User: The target is a SarA/Rot family transcriptional regulator from Mammaliicoccus sciuri.

Target sequence: MTEYKNELLKLNYLNFQVKKILKKNCALNIYHLKILKFINDNQKRRKYTALDFKEVLRINQTMLTHVISYLHDLNYYKKERLKQDERKIIVIVETRHKTKISQLINQIEIDFQHNLNEISTDLNTDYFVDYAIEINRVMSDIHFNINHQYKMNIDQFMILLFIEMSHNGCRTLEDIKDQFGWDLVKNQ

Starting nanobody, numbered sequentially along the chain: QVQLQESGGGLVQAGGSLRLSCAASGTDFSDSFMGWYRQAPGKEREFVAAIGWSGSTVYADSVKGRFTISRDNAKNTVYLQMNSLKPEDTAVYYCAVIGFSFRSVSGVAYWGQGTQVTVSS

Expert: Every structure and outcome here is a computed prediction rather than a laboratory measurement.

User: Would the nanobody bind better or worse after R103Y?

Expert: Far worse, by prediction. Arg103, in the binder's CDR3, forms salt bridges with the target's Glu109 and Asp126, hydrogen bonds to Gln113 and the Asp126 backbone, and rests against Tyr127. With tyrosine, no reliable complex emerges, probably because a neutral ring cannot pair with those acidic side chains.

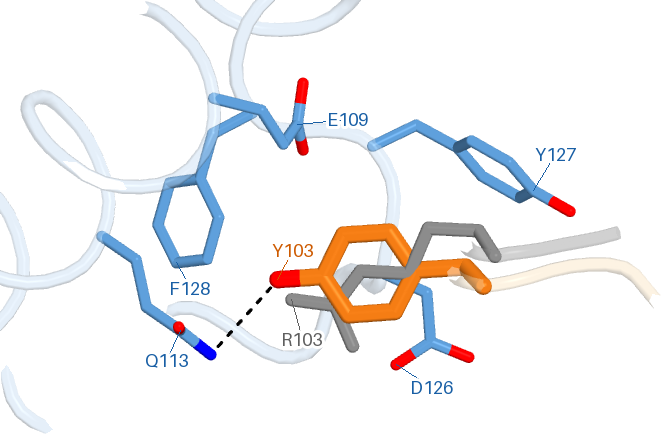
R103Y near the target's Glu109, Gln113, Asp126 and Tyr127, with the old side chain gray, the new one orange and target residues blue. Dashes in these pictures mark polar contacts in a single prediction; the text goes by what most predictions agree on, which may be fewer bonds.

User: How does G99K affect recognition of the target?

Expert: Predicted recognition suffers badly. Gly99 in CDR3 hydrogen bonds through its backbone to the target's Asn106, whereas the lysine design has no dependable binding position. The loop may need glycine's small size or its freedom to bend.

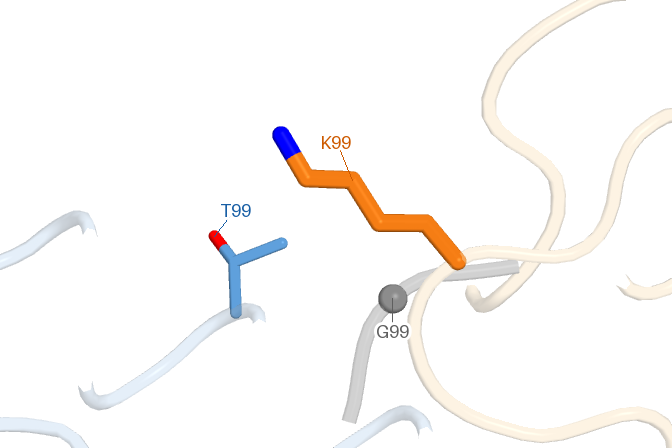
G99K with the target's Thr99.

User: In what direction, if any, would F102Y move binding?

Expert: Sharply downward, in the prediction. Phe102 in CDR3 lies against the target's helical residues Asn106, Glu109 and Ile110. Tyrosine adds only a hydroxyl, yet the placement becomes uncertain, suggesting that this spot suits a wholly nonpolar ring.

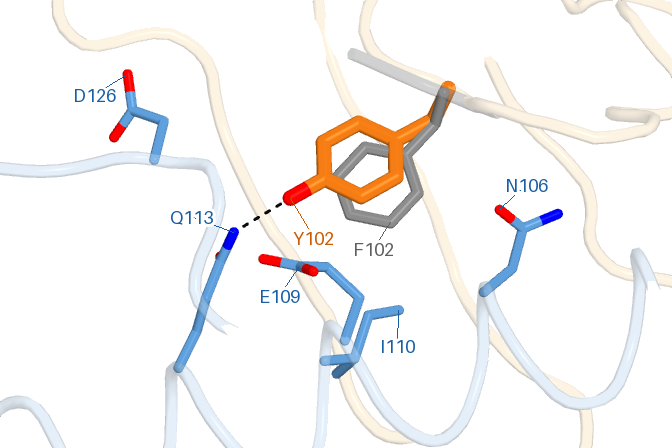
F102Y near the target's Asn106, Glu109, Ile110 and Gln113.

User: Does S32N represent an improvement in binding?

Expert: Yes, a predicted improvement, and this design becomes the current lead. Ser32 in CDR1 has no consistent contact with the target, and asparagine only grazes the target's Gln103. So light a touch does not really explain the gain.

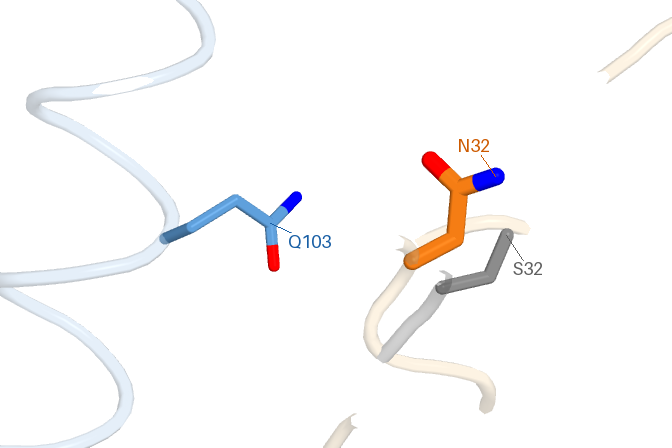
S32N with the target's Gln103.

User: Is it true that F100L would leave the current lead's binding unaffected?

Expert: No, binding is expected to drop steeply. Phe100 in CDR3 leans on Gln43 in a target loop, and its backbone hydrogen bonds to the target's Asn40. Leucine is also hydrophobic but yields no convincing complex, so the broad, flat ring may be what matters.

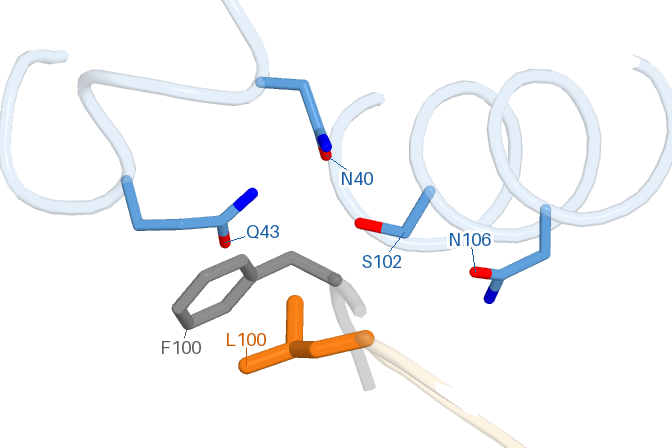
F100L near the target's Asn40, Gln43, Ser102 and Asn106.

User: With Asn32 in the binder, is binding better or worse after F102Y?

Expert: Far worse again, as modelled. Phe102 still covers the target's Asn106, Glu109 and Ile110, and the tyrosine design still has no settled position. Asn32 apparently does not offset the cost of the hydroxyl.

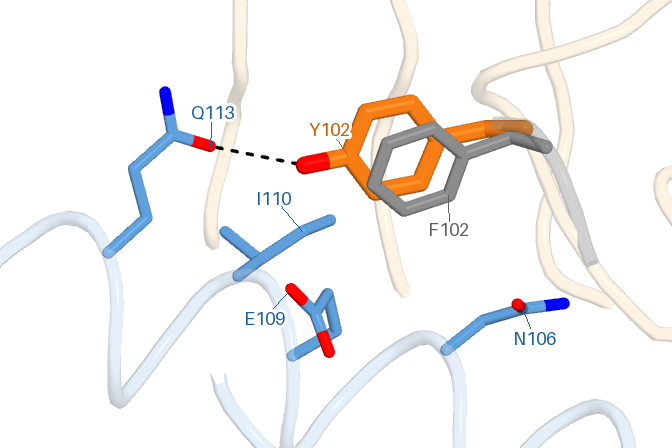
F102Y near the target's Asn106, Glu109, Ile110 and Gln113.

User: What is the effect of F33Y on recognition?

Expert: Computed recognition suffers greatly. Phe33 in CDR1 sits against the target's Gln103, Asn106, Gln107 and Ile110, while tyrosine gives no trustworthy arrangement. A longer ring with a polar tip may be hard to accommodate against this helix.

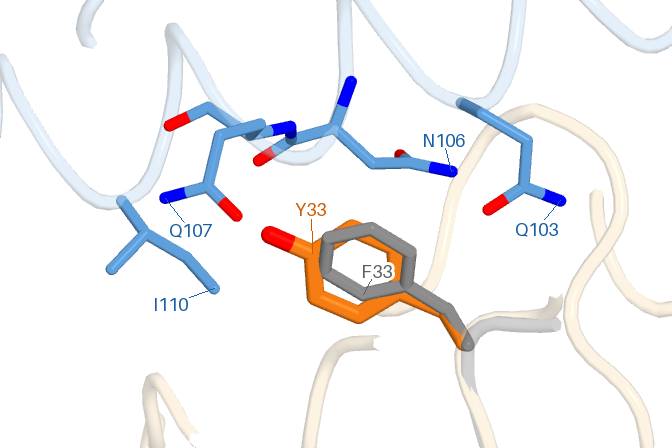
F33Y laid onto the earlier design's pose, near the target's Gln103, Asn106, Gln107 and Ile110.

User: Which way, if any, would G99A move binding?

Expert: Far downward, the prediction says. The binder's Gly99 holds the target's Asn106 through a backbone hydrogen bond, and with alanine the complex is no longer well defined. Since even a methyl group is costly, lysine's charge is unlikely to be the whole reason for its result.

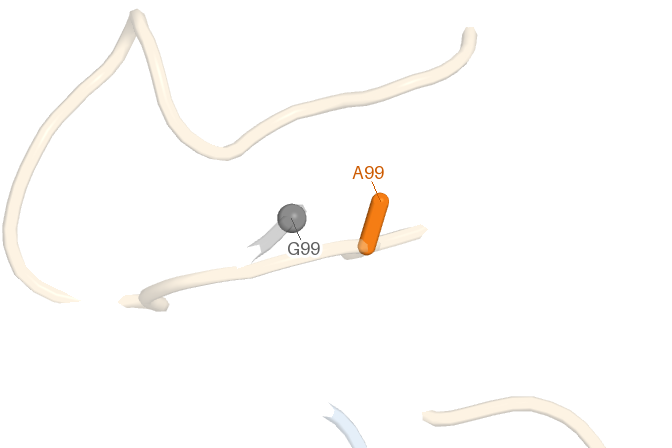
G99A, with no target residue close enough to be drawn.

User: Is G99L an improvement?

Expert: No, a large predicted regression. Leucine also leaves no credible complex in which to find the backbone bond to the target's Asn106. Charged, small and bulky hydrophobic replacements fare alike, which points to tight space or a backbone shape that favors glycine.

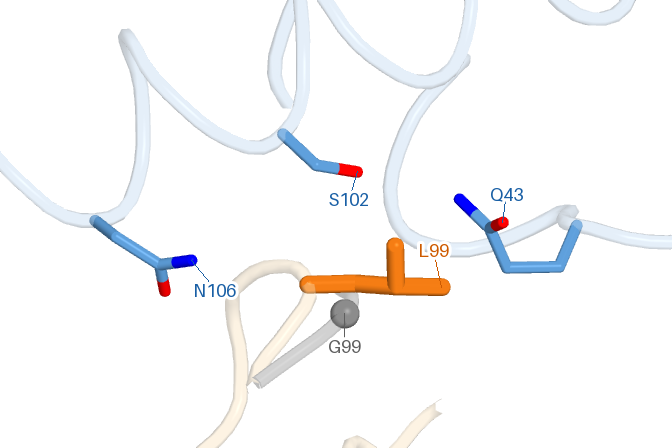
G99L laid onto the earlier design's pose, near the target's Gln43, Ser102 and Asn106.

User: Would V58L leave binding unaffected?

Expert: No, predicted binding falls a long way. Val58 in CDR2 makes a hydrophobic contact with the target's Ile110, and with leucine the nanobody cannot be placed reliably. Leucine is longer and branches farther from the backbone, so the problem is plausibly one of shape.

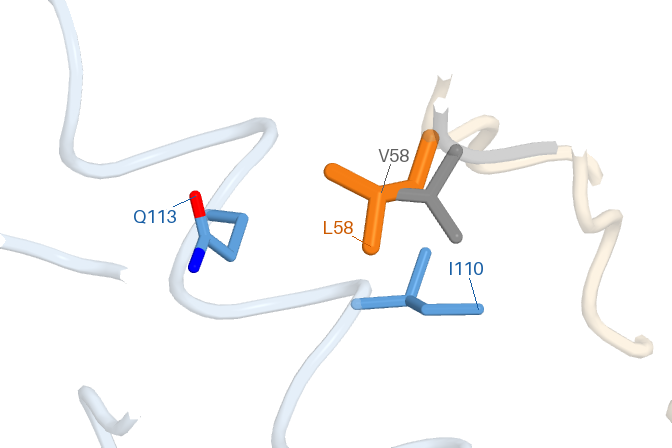
V58L near the target's Ile110 and Gln113.

User: Would the nanobody bind better or worse after F33V?

Expert: Better, by prediction, so the current lead now carries Asn32 and Val33. Phe33 covers the target's Gln103, Asn106, Gln107 and Ile110. Valine keeps the packing on Asn106 and Gln107 and makes a backbone hydrogen bond to Gln103.

In CDR2, Trp53 gains contact with the target's Leu104 and Gln107, including a backbone hydrogen bond to the latter. Two hydrogen bonds disappear, from the binder's Ser56 to Gln107 and from its Phe100 backbone to Asn40. The smaller side chain may let the nanobody settle differently against the helix.

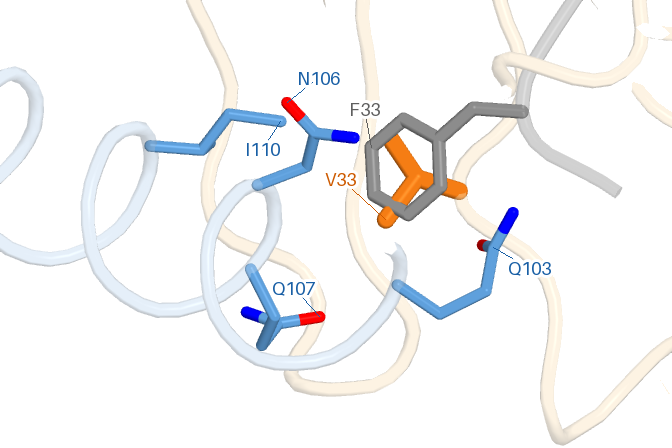
F33V near the target's Gln103, Asn106, Gln107 and Ile110.

User: What does F102N do to recognition?

Expert: Modelled recognition suffers severely. In the current lead, Phe102 rests on the target's Glu109 and Ile110, and asparagine produces no clear binding position. Like tyrosine it introduces polarity, and it also gives up the ring that probably shields Ile110 from water.

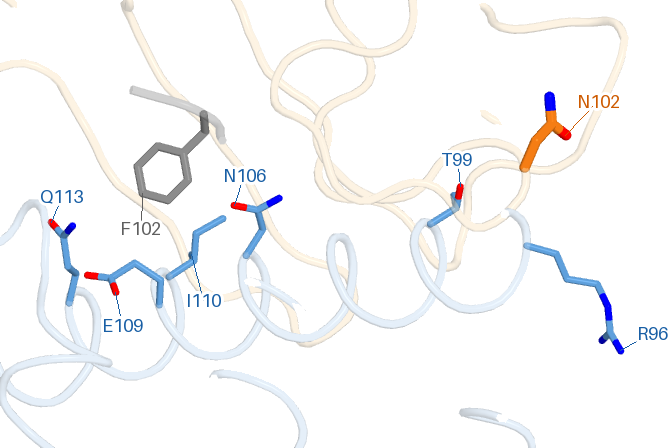
F102N laid onto the earlier design's pose, near the target's Asn106, Glu109, Ile110 and Gln113.

User: In what direction would V33H move binding, if at all?

Expert: Steeply downward, as computed. The binder's Val33 touches the target's Asn106 and Gln107 and bonds through its backbone to Gln103, but histidine leaves the complex uncertain. It restores bulk and adds polarity, and both may be unwelcome here.

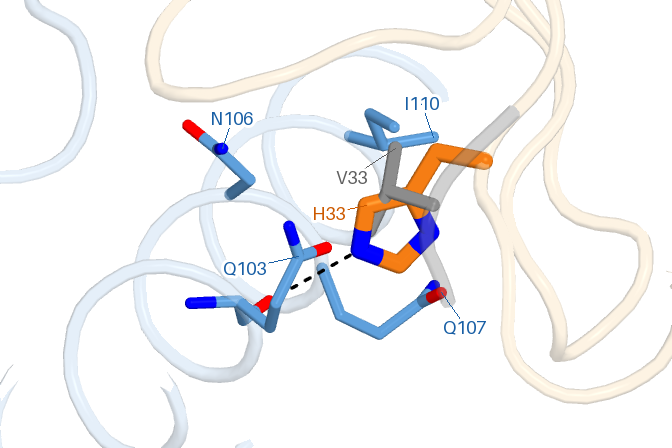
V33H near the target's Gln103, Asn106, Gln107 and Ile110.

User: Does I98A improve binding?

Expert: Yes, it is a predicted improvement, and Ala98 joins Asn32 and Val33 in the current lead. Isoleucine and alanine at this CDR3 position both hydrogen bond through the backbone to the target's Gln103, so the differences lie nearby.

The binder's Val33 now reaches the target's Ile110, while the Gly99 and Phe102 backbones gain hydrogen bonds to Ser102 and Asn106, respectively. The Phe100 backbone loses its bond to Asn106. Trimming the side chain seems to let CDR3 fit the helix more closely.

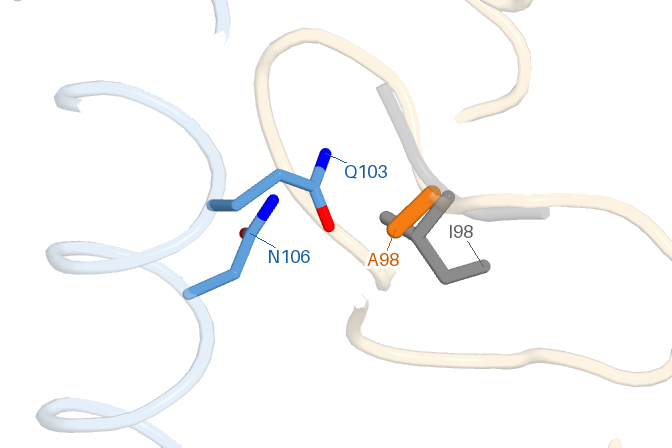
I98A near the target's Gln103 and Asn106.

User: Is it true that V33Y would leave binding unaffected?

Expert: No, binding is expected to drop, and Val33 stays. Like valine, tyrosine bonds through its backbone to the target's Gln103 and contacts Asn106 and Ile110, but it trades packing on Gln107 for packing on Gln103. The binder's Asn32 gains contact with Gln103 and its Phe100 backbone bonds to Asn106 again, while Ser54 loses a backbone bond to Gln107.

Tyrosine can be placed in this background, unlike earlier, yet the results still suggest that position 33 prefers something compact and nonpolar.

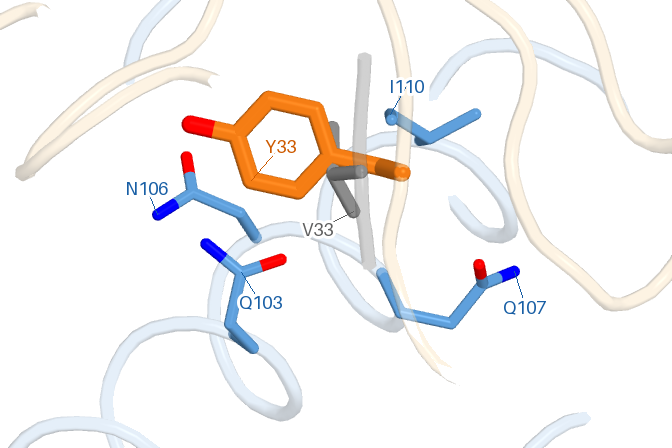
V33Y near the target's Gln103, Asn106, Gln107 and Ile110.

User: Would binding be better or worse after S54H?

Expert: Neither; it is predicted to be similar, and the current lead keeps serine. Ser54 in CDR2 hydrogen bonds to the target's Gln107 and Asp111. Histidine gives up those bonds, instead lying against Gln107 and bonding to the backbone of the target's Asn25. The exchange appears roughly even.

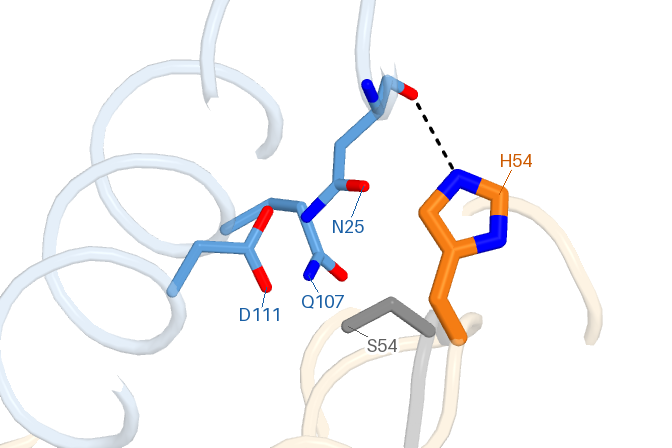
S54H near the target's Asn25, Gln107 and Asp111.

User: Which design is best overall?

Expert: The one combining S32N, F33V and I98A, which is predicted to bind far better than the start and has a confidently modelled interface.

Final sequence: QVQLQESGGGLVQAGGSLRLSCAASGTDFSDNVMGWYRQAPGKEREFVAAIGWSGSTVYADSVKGRFTISRDNAKNTVYLQMNSLKPEDTAVYYCAVAGFSFRSVSGVAYWGQGTQVTVSS

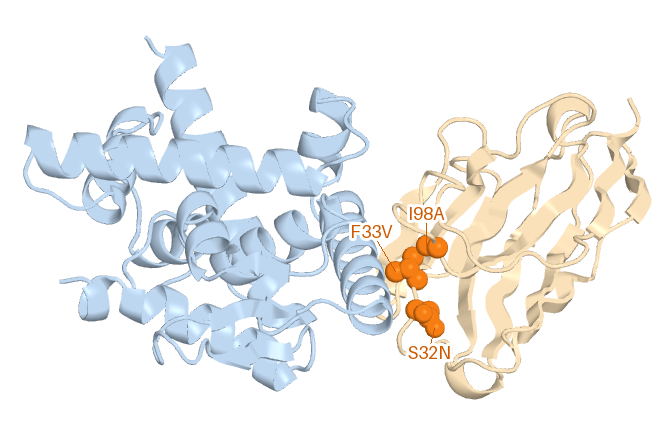
The whole final complex, with the target pale blue, the binder pale orange and side chains that differ from the start as orange spheres.

User: What does this target want from a binder?

Expert: The predictions favor a close fit along the target's helix from Ser102 to His114, secured largely by hydrogen bonds from the binder's backbone at Val33, Trp53, Ser54, Thr57, Ala98, Gly99 and Phe102. Small side chains seem to help: valine at 33, alanine at 98 and glycine at 99. Asparagine at 32 is favored too, for unclear reasons.

They also favor nonpolar cover for the target's Ile110 from Val33, Val58 and Phe102, the Phe100 ring against the target's Gln43, and a positive Arg103 reaching its Asp126. The binder's Trp53 and Ser56 add contacts along the helix, though no edit tests them, and position 54 accepts serine or histidine.

The predictions argue against any side chain at 99, polar rings at 33, polar replacements at 102, leucine at 58 or 100, and trading the charge at 103 for tyrosine. Even edits that look conservative can be costly at this interface.